The site on this DsbD domain-containing protein-disulfide reductase from Nevskia posed a problem of mixed chemistry. Valine and proline side chains offered a greasy surface, but they lay among charged groups and backbone atoms that give up their water only at a cost. Every structure and binding effect described here was computed, so however plausible, none is a measurement.

Target sequence: MNRLRSLLLPLSGLALALMASAPAAALDFGRKVNGADDLLSADQAFKLVSAIRSADGIHLNWAIEPGYYLYRQRFHVEPVVVGEGAGAAALAALKLPKGESKHDEHFGDVEIYKTQVEAVLPLARGAAAPTQLKVRWQGCAEAGVCYPPVTRVVDVIAAP

Starting binder, 77 residues: NEEEQRKRDFERFEELMKEFLREQEEQAKTEEEKKHVRLQRVVLEKEMKKIKEGSPDGYVITVEDFEEYHEEQRRRQ

Computed backbone of the complex, before any changes:
């Protein structure tokens, strides 16, 4: 069982030497777009994980996958109302923390969030709250592609 | 009925997506721009599939939101 000698290395060593030249990799750097097949759908990249009523309002939390970000300026929230008239009730403006500054080729100077973000829809202590919200957000992959805005209707859960 | 409406919305959406991607491909000149369009295609095809199959998490891209998105991309010209 001696040696595999497998080694006809000499000849196949050719192949190794040729692999050192790796001409295919040199030819088409752009064709090996590592991000293309790994891109998440919007509902995987940007998850609204909770909508919880607390004393100061409704707290909305997003989880944001590594390699993705959300635009501060693209959040929108409105109540979902069944029945007459109440859908026009004005909600206070959504409170969002300061984001990271970015110059964006699509929207100019914007603020973005990575990893997570919490927004608060202010409500006075004890004030009635909608039981559902229609929430809209928009984000991009850092690889340089932006998603269309998405909308989700979510239930508001009371804090324990 | 709602199923027929959903089918019409999907067909409109598919039409808008095809038009958007065709325009982006025509405008892309550099290899960086071409790479960007390939990524856009992947993203939009994934979203279209979710819309066609129904999102389990209730995420929606409305026709109006996609029309706004398309117009926003066009304005950067």
């Amino acid at each position: 069982m001696n040696r595999l000698r497998s080694l006809l290395l000499p000849l196949s060593g050719l192949a190794l030497a040729l692999m050192a030249s790796a001409p295919a990799a040199a030819l088409d750097f752009g064709r090996k777009v590592n991000g293309a097949d790994d891109l998440l759908s919007a509902d995987q990249a940007f998850k609204l994980v909770s909508a919880i009523r607390s004393a100061d309002g409704i707290h909305l939390n997003w989880a944001i996958e590594p390699g993705y970000y959300l635009y501060r300026q693209r959040f929108h929230v409105e109540p979902v109302v069944v029945g007459e008239g109440a859908g026009a009730a004005a909600l206070a403006a959504l409170k969002l923390p300061k984001g990271e500054s970015k110059h964006d080729e699509h929207f100019g100077d914007v603020e973005i969030y990575k990893t997570q973000v919490e927004a608060v829809l202010p409500l006075a202590r004890g004030a009635a709250a909608p039981t559902q919200l229609k929430v809209r957000w928009q984000g991009c992959a850092e690889a340089g592609v932006c998603y269309p805005p998405v909308t989700r209707v979510v239930d508001v859960i009371a804090a324990p | 009925n709602e199923e027929e409406q959903r089918k019409r919305d999907f067909e409109r959406f598919e039409e808008l997506m095809k038009e958007f991607l065709r325009e982006q491909e025509e405008q892309a000149k550099t290899e960086e721009e071409k790479k960007h369009v390939r990524l856009q295609r992947v993203v939009l095809e994934k979203e279209m599939k979710k819309i066609k199959e129904g999102s389990p998490d209730g995420y929606v891209i409305t026709v109006e939101d996609f029309e706004e998105y398309h117009e926003e991309q066009r304005r950067r010209q």

The binder met the target with its second and third helices and the loop between them. Each variant was made from the best design so far, the incumbent, and compared with it.

## Positions 39 and 61

On the matter of leucine 39 to isoleucine with isoleucine 61 to leucine, predicted binding suffered greatly. In the second helix, binder Leu39 had rested on target Ala36, Leu39 and Val145, and isoleucine missed the target's leucine. In the loop, binder Leu61 kept target Pro148 but lost Val150. Both swaps preserved size and greasiness, which pointed to shape.

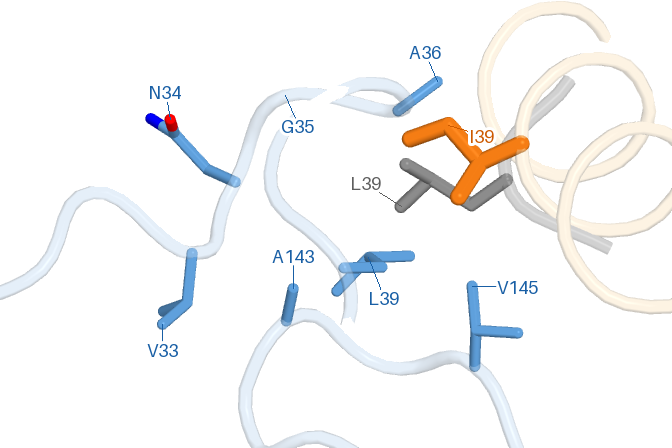
Leucine 39 to isoleucine near target Ala36, Leu39 and Val145, with the old side chain gray, the new one orange and target residues blue. The close-ups each come from a single predicted structure, whose polar contacts are dashed; the discussion ignores those that don't recur across predictions.

## Position 39

Under leucine 39 to isoleucine alone, the modelled interface became much weaker, and no reliable binding arrangement emerged. Isoleucine branches right beside the backbone, which may have suited neither the helix nor the fit against target Ala36 and Val145.

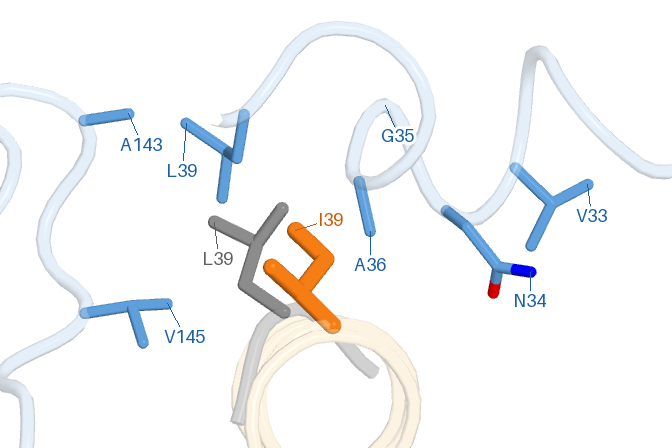
Leucine 39 to isoleucine beside target Ala36, Leu39 and Val145.

## Positions 40 and 59

Glutamine 40 to glutamate with tyrosine 59 to arginine was worth a look, because it greatly impaired predicted binding. Binder Glu40 only grazed target Val145, where glutamine had packed. In the loop, Arg59 formed a salt bridge with target Asp43 but gave up tyrosine's contact with Trp137. The binder shifted, and its Lys50 lost its own bridge to Asp43, so one charge pair merely replaced another.

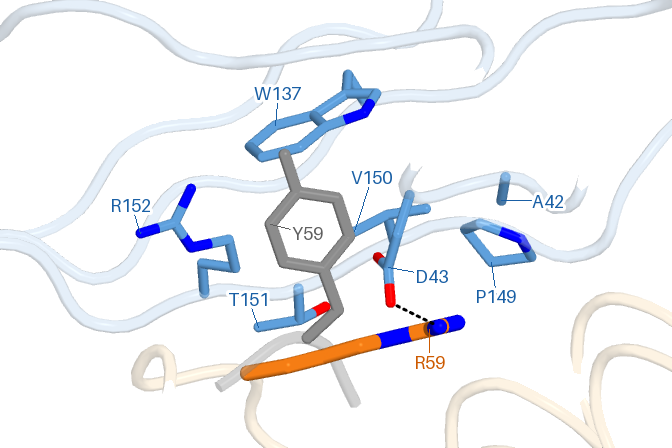
Tyrosine 59 to arginine among target Asp43, Trp137, Val150 and Arg152.

## Position 40

Glutamine 40 to methionine greatly weakened predicted binding. Methionine lay against target Val145 as glutamine had, while binder Glu47 slipped off target Ser41 and binder Arg75 reached target His106. These small changes did not explain so large a loss.

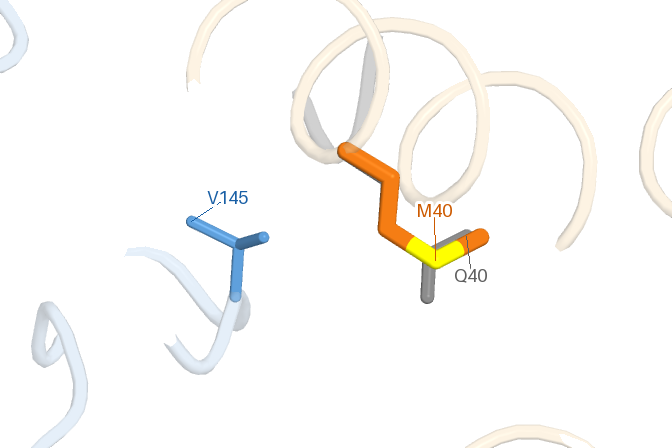
Glutamine 40 to methionine beside target Val145.

## Position 59

On the matter of tyrosine 59 to glutamine, predicted binding was essentially unaffected, and the incumbent stayed. Glutamine still touched target Asp43, Trp137 and Arg152, but lacked tyrosine's hydrogen bonds to the backbone of Phe46 and Leu48. Apparently those bonds and the aromatic ring brought little net benefit.

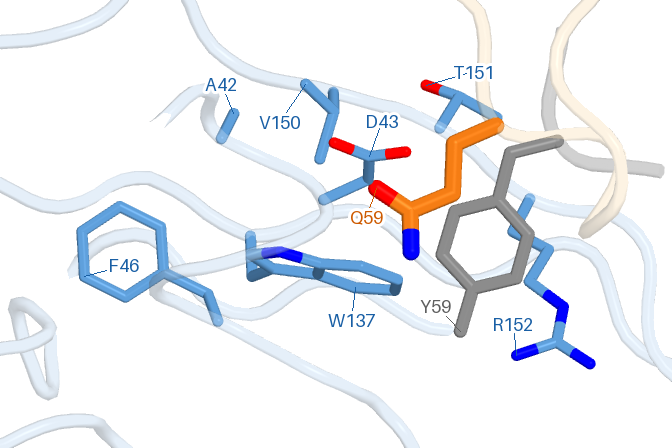
Tyrosine 59 to glutamine near target Asp43, Phe46, Trp137 and Arg152.

## Positions 72 and 73

Under glutamate 72 to lysine with glutamine 73 to asparagine, the modelled interface became weaker. In the third helix, binder Lys72 kept glutamate's contact with target Phe107 but could not keep its salt bridge with Arg74. Position 73 only brushed target His106 either way, making the charge reversal the likelier, though unproven, cause.

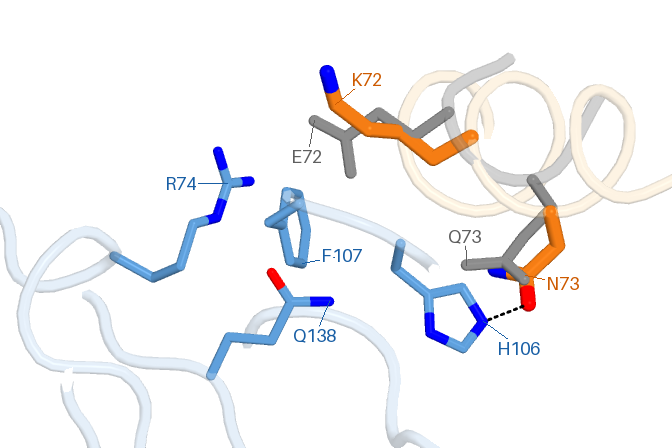
Glutamate 72 to lysine and glutamine 73 to asparagine near target Arg74, His106 and Phe107.

## Position 65

Aspartate 65 to isoleucine was worth a look, because it sharply impaired predicted binding. This third-helix residue still met target Pro149, but traded a salt bridge with Arg136 for simple packing. Farther away, binder Glu47 lost its packing on target Ser41 and Ala42, suggesting that the branched side chain disturbed how the binder sat.

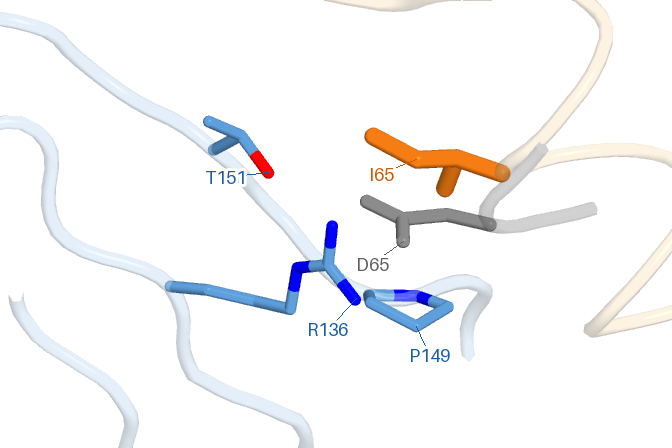
Aspartate 65 to isoleucine beside target Arg136 and Pro149.

## Position 36

Histidine 36 to phenylalanine severely weakened predicted binding, leaving the binder's placement uncertain. From the second helix, histidine had hydrogen-bonded to the backbone of target Gly144. Phenylalanine's ring has no nitrogen to do that job, so an anchor was probably lost.

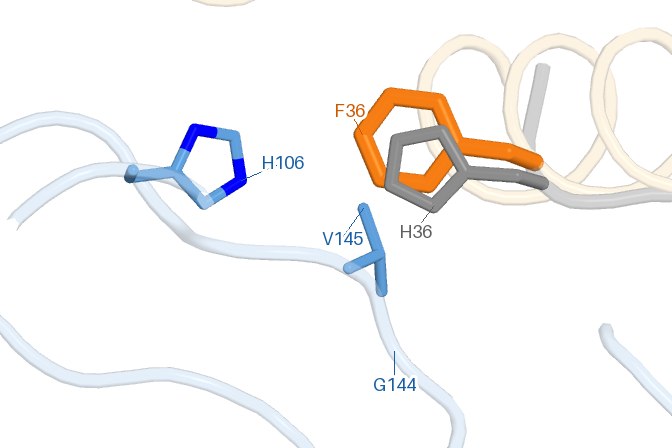
Histidine 36 to phenylalanine near target Gly144 and Val145.

## Positions 39 and 55

On the matter of leucine 39 to phenylalanine with serine 55 to lysine, predicted binding suffered badly. No dependable complex emerged to show new contacts. A rigid ring may have been too large for leucine's place against target Ala36 and Val145, though the loop swap near target Asp43 could also have contributed.

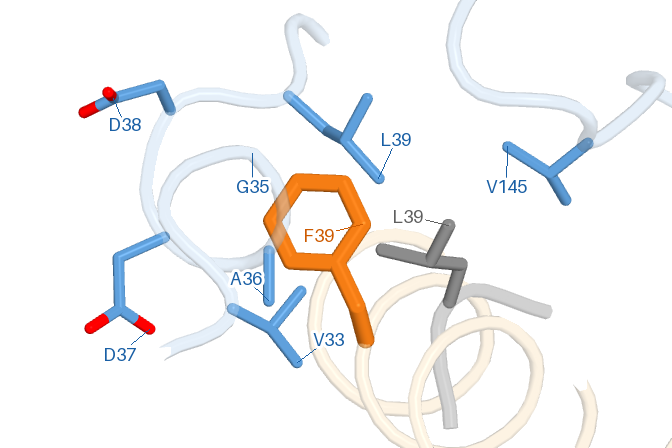
Leucine 39 to phenylalanine near target Ala36, Leu39 and Val145, overlaid on the earlier design's pose.

## Positions 43 and 60

Under valine 43 to tyrosine with valine 60 to histidine, the modelled interface became far weaker, with no trustworthy arrangement. Binder Val43 had nestled against target Val145 and Tyr147, whereas Val60 had bonded to target Thr151 through its backbone, as histidine could too. Crowding by the tyrosine was therefore the more natural suspect.

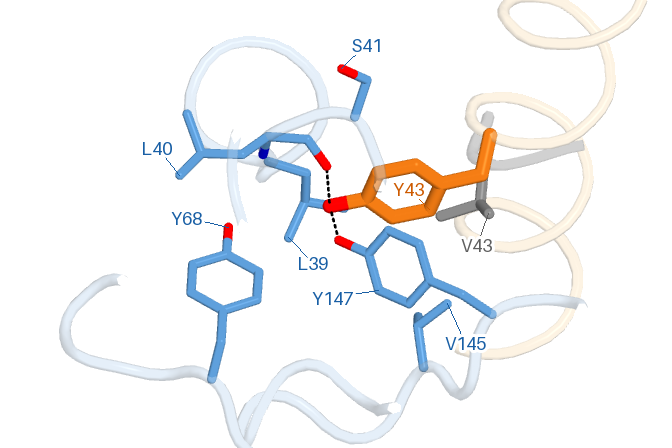
Valine 43 to tyrosine near target Leu39, Val145 and Tyr147.

## Positions 69 and 72

Tyrosine 69 to phenylalanine with glutamate 72 to arginine was worth a look, because it impaired predicted binding. Binder Phe69 stayed on target Cys146, Tyr147 and Pro148, but lost Pro149 and, lacking a hydroxyl, the hydrogen bond to the Cys146 backbone. Binder Arg72 put a positive charge beside target Arg74, and binder Glu68 lost its bridge to Arg136. New backbone contacts from binder Gln40 and Tyr59 evidently did not compensate.

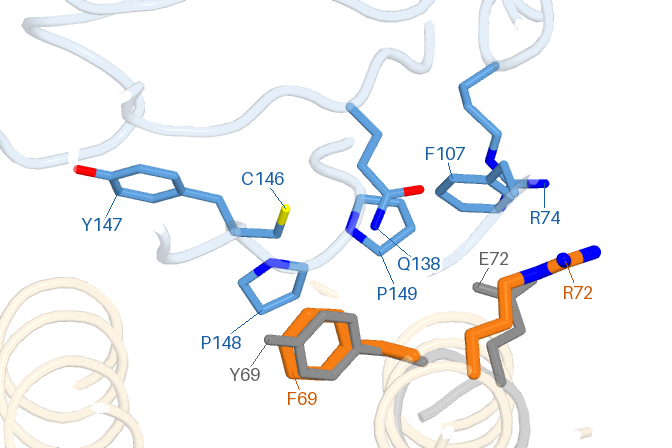
Tyrosine 69 to phenylalanine and glutamate 72 to arginine near target Arg74, Phe107, Cys146 and Pro148.

## Positions 73 and 76

Glutamine 73 to serine with arginine 76 to lysine weakened predicted binding. Near the end of the third helix, Ser73 lost glutamine's faint touch on target His106, while Lys76 kept arginine's packing there and added a backbone hydrogen bond. The contacts offered no clear explanation.

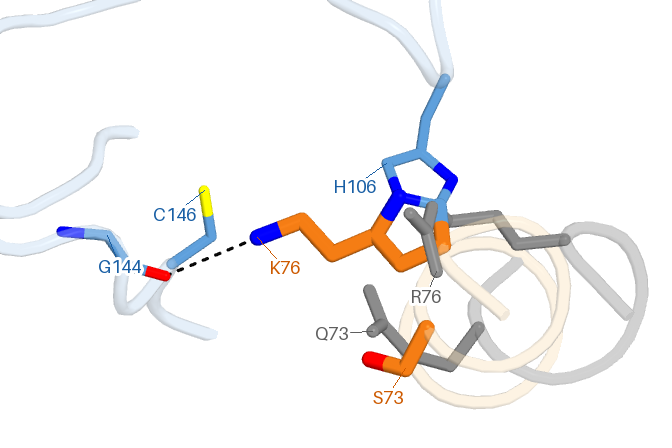
Arginine 76 to lysine and glutamine 73 to serine near target His106, with the old binder laid onto the new pose.

## Position 55

On the matter of serine 55 to asparagine, predicted binding suffered. Serine had only skimmed target Asp43, asparagine made no lasting contact, and binder Glu47 came off target Ser41. The loop may have preferred a small residue, though the evidence was thin.

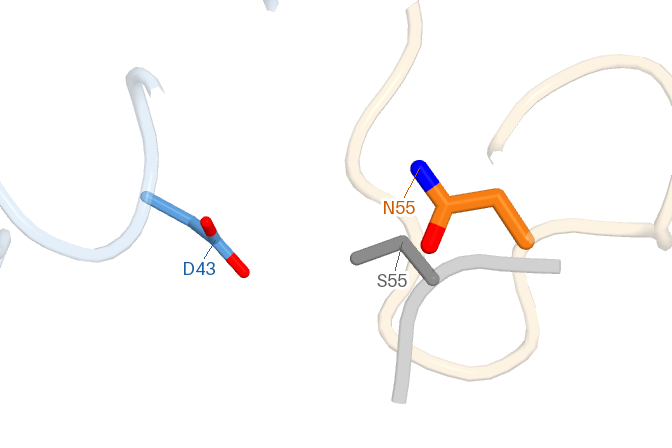
Serine 55 to asparagine near target Asp43.

## Positions 50 and 65

Under lysine 50 to valine with aspartate 65 to glycine, the modelled interface became stronger, and this variant became the incumbent. Binder Val50, in the second helix, still packed on target Asp43, while Gly65 scarcely reached Arg136 and Pro149. Both old salt bridges vanished, but binder Ser55 gained a hydrogen bond to Asp43. Exposed salt bridges often barely repay the water they displace, and smaller residues may have let the binder settle better. Neither swap could be credited alone.

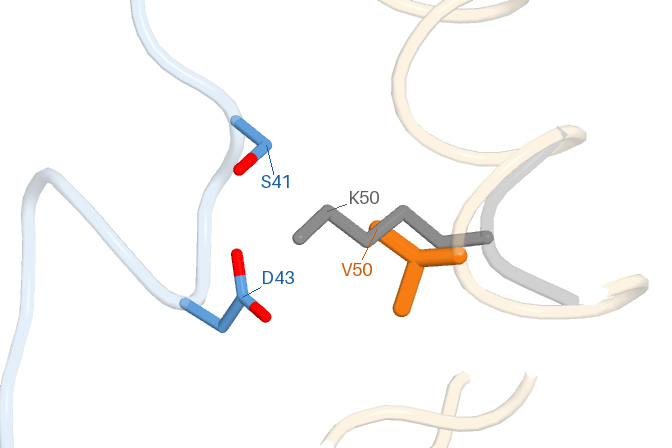
Lysine 50 to valine beside target Ser41 and Asp43.

## Positions 40 and 66

Glutamine 40 to arginine with phenylalanine 66 to leucine was worth a look, because it greatly impaired predicted binding. Position 40 hardly touched target Val145 before or after, and Leu66, in the third helix, still met Pro148. However, binder His36 lost its bond to the target Gly144 backbone. That loss may have mattered, as may removing an aromatic face, a good partner for proline.

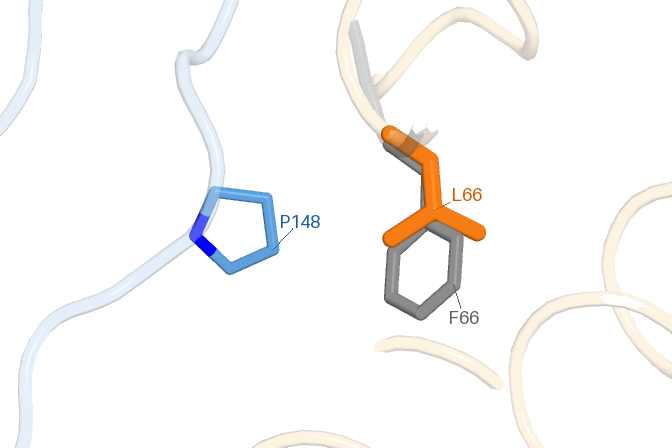
Phenylalanine 66 to leucine beside target Pro148.

## Position 59 again

Tyrosine 59 to alanine strengthened predicted binding and became part of the incumbent, alongside Val50 and Gly65. Alanine gave up the packing on target Trp137 and the bonds to the Phe46 and Leu48 backbone, only brushing Asp43, Val150, Thr151 and Arg152. Since glutamine had been neutral here, a long side chain perhaps cost as much in crowding as it earned, or more.

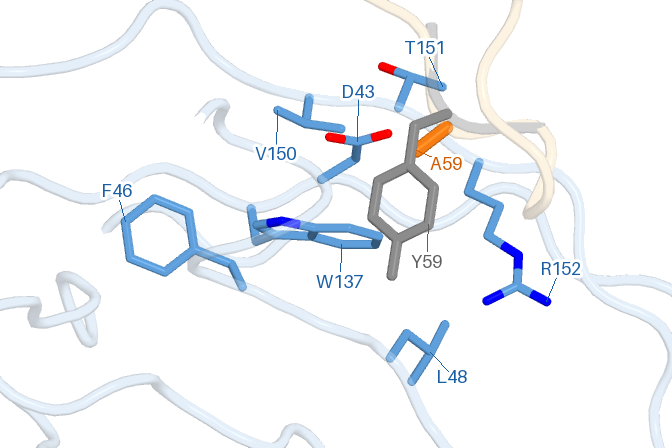
Tyrosine 59 to alanine among target Asp43, Trp137, Val150 and Arg152.

## Positions 65 and 69

On the matter of glycine 65 to isoleucine with tyrosine 69 to isoleucine, predicted binding suffered greatly, and the binder found no convincing placement. Isoleucine at 65, by target Arg136 and Pro149, had already fared badly alone. At 69, it could supply neither tyrosine's flat face against target Tyr147 and Pro148 nor its bond to the Cys146 backbone.

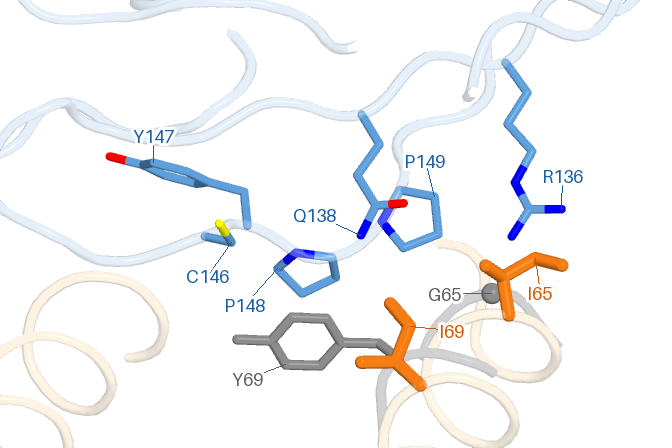
Tyrosine 69 to isoleucine and glycine 65 to isoleucine near target Arg136, Cys146 and Pro148, overlaid on the earlier design's pose.

## Positions 39 and 60

Under leucine 39 to glutamine with valine 60 to glutamine, the modelled interface became neither stronger nor weaker, so the incumbent stayed. Binder Gln39 kept target Val145 but lost Ala36, Gln60 preserved the backbone bond to Thr151, and Ala59 settled onto Trp137 and Arg152. Position 39 thus seemed to care more about shape than greasiness.

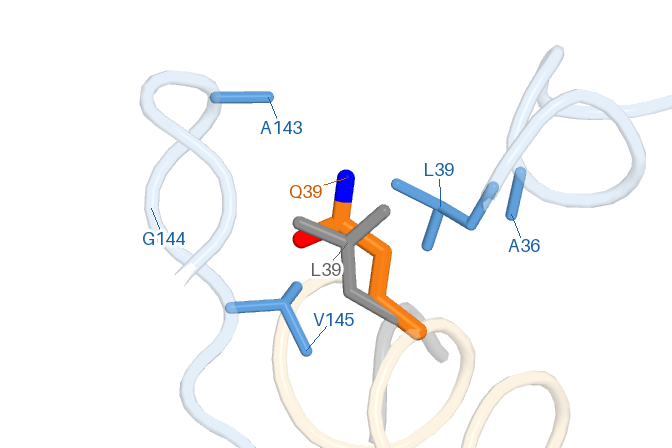
Leucine 39 to glutamine near target Ala36 and Val145.

## What the predictions favored

The best design carried lysine 50 to valine, tyrosine 59 to alanine and aspartate 65 to glycine. It had a confidently modelled interface and far better predicted binding than the start.

Final binder: NEEEQRKRDFERFEELMKEFLREQEEQAKTEEEKKHVRLQRVVLEKEMKVIKEGSPDGAVITVEGFEEYHEEQRRRQ

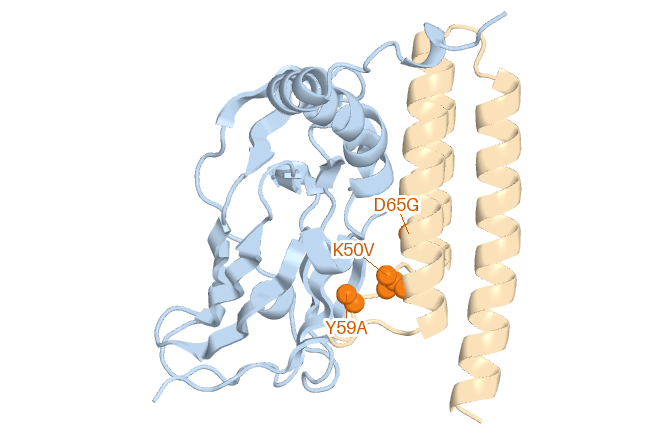
The final complex, with the target pale blue, the binder pale orange and side chains that differ from the start as orange spheres.

The predictions favored a close fit around the target stretch from Gly144 to Pro148. Binder His36 and Tyr69 supplied polar rings that bonded to its backbone, while Val43, Leu44, Ile61 and Phe66 covered Val145, Tyr147 and Pro148. Position 39 suited leucine and appeared to tolerate glutamine, neither of which branches beside the backbone. Position 40 was best left as glutamine.

Around that core, the models favored acidic Glu68 and Glu72 facing target Arg136 and Arg74, Ser55 bonding to Asp43, and backbone pairing between position 60 and Thr151. Small side chains did best at 59 and, as a pair, at 50 and 65.

The clearest things to avoid were isoleucine at 39 or 65, methionine at 40 and phenylalanine at 36, with asparagine at 55 a lesser liability. Paired swaps also cautioned against large rings at 39 or 43, positive charge at 72 and replacing Tyr69. Overall, the predictions favored keeping the central anchors and trimming the side chains around them, even at the price of some contacts.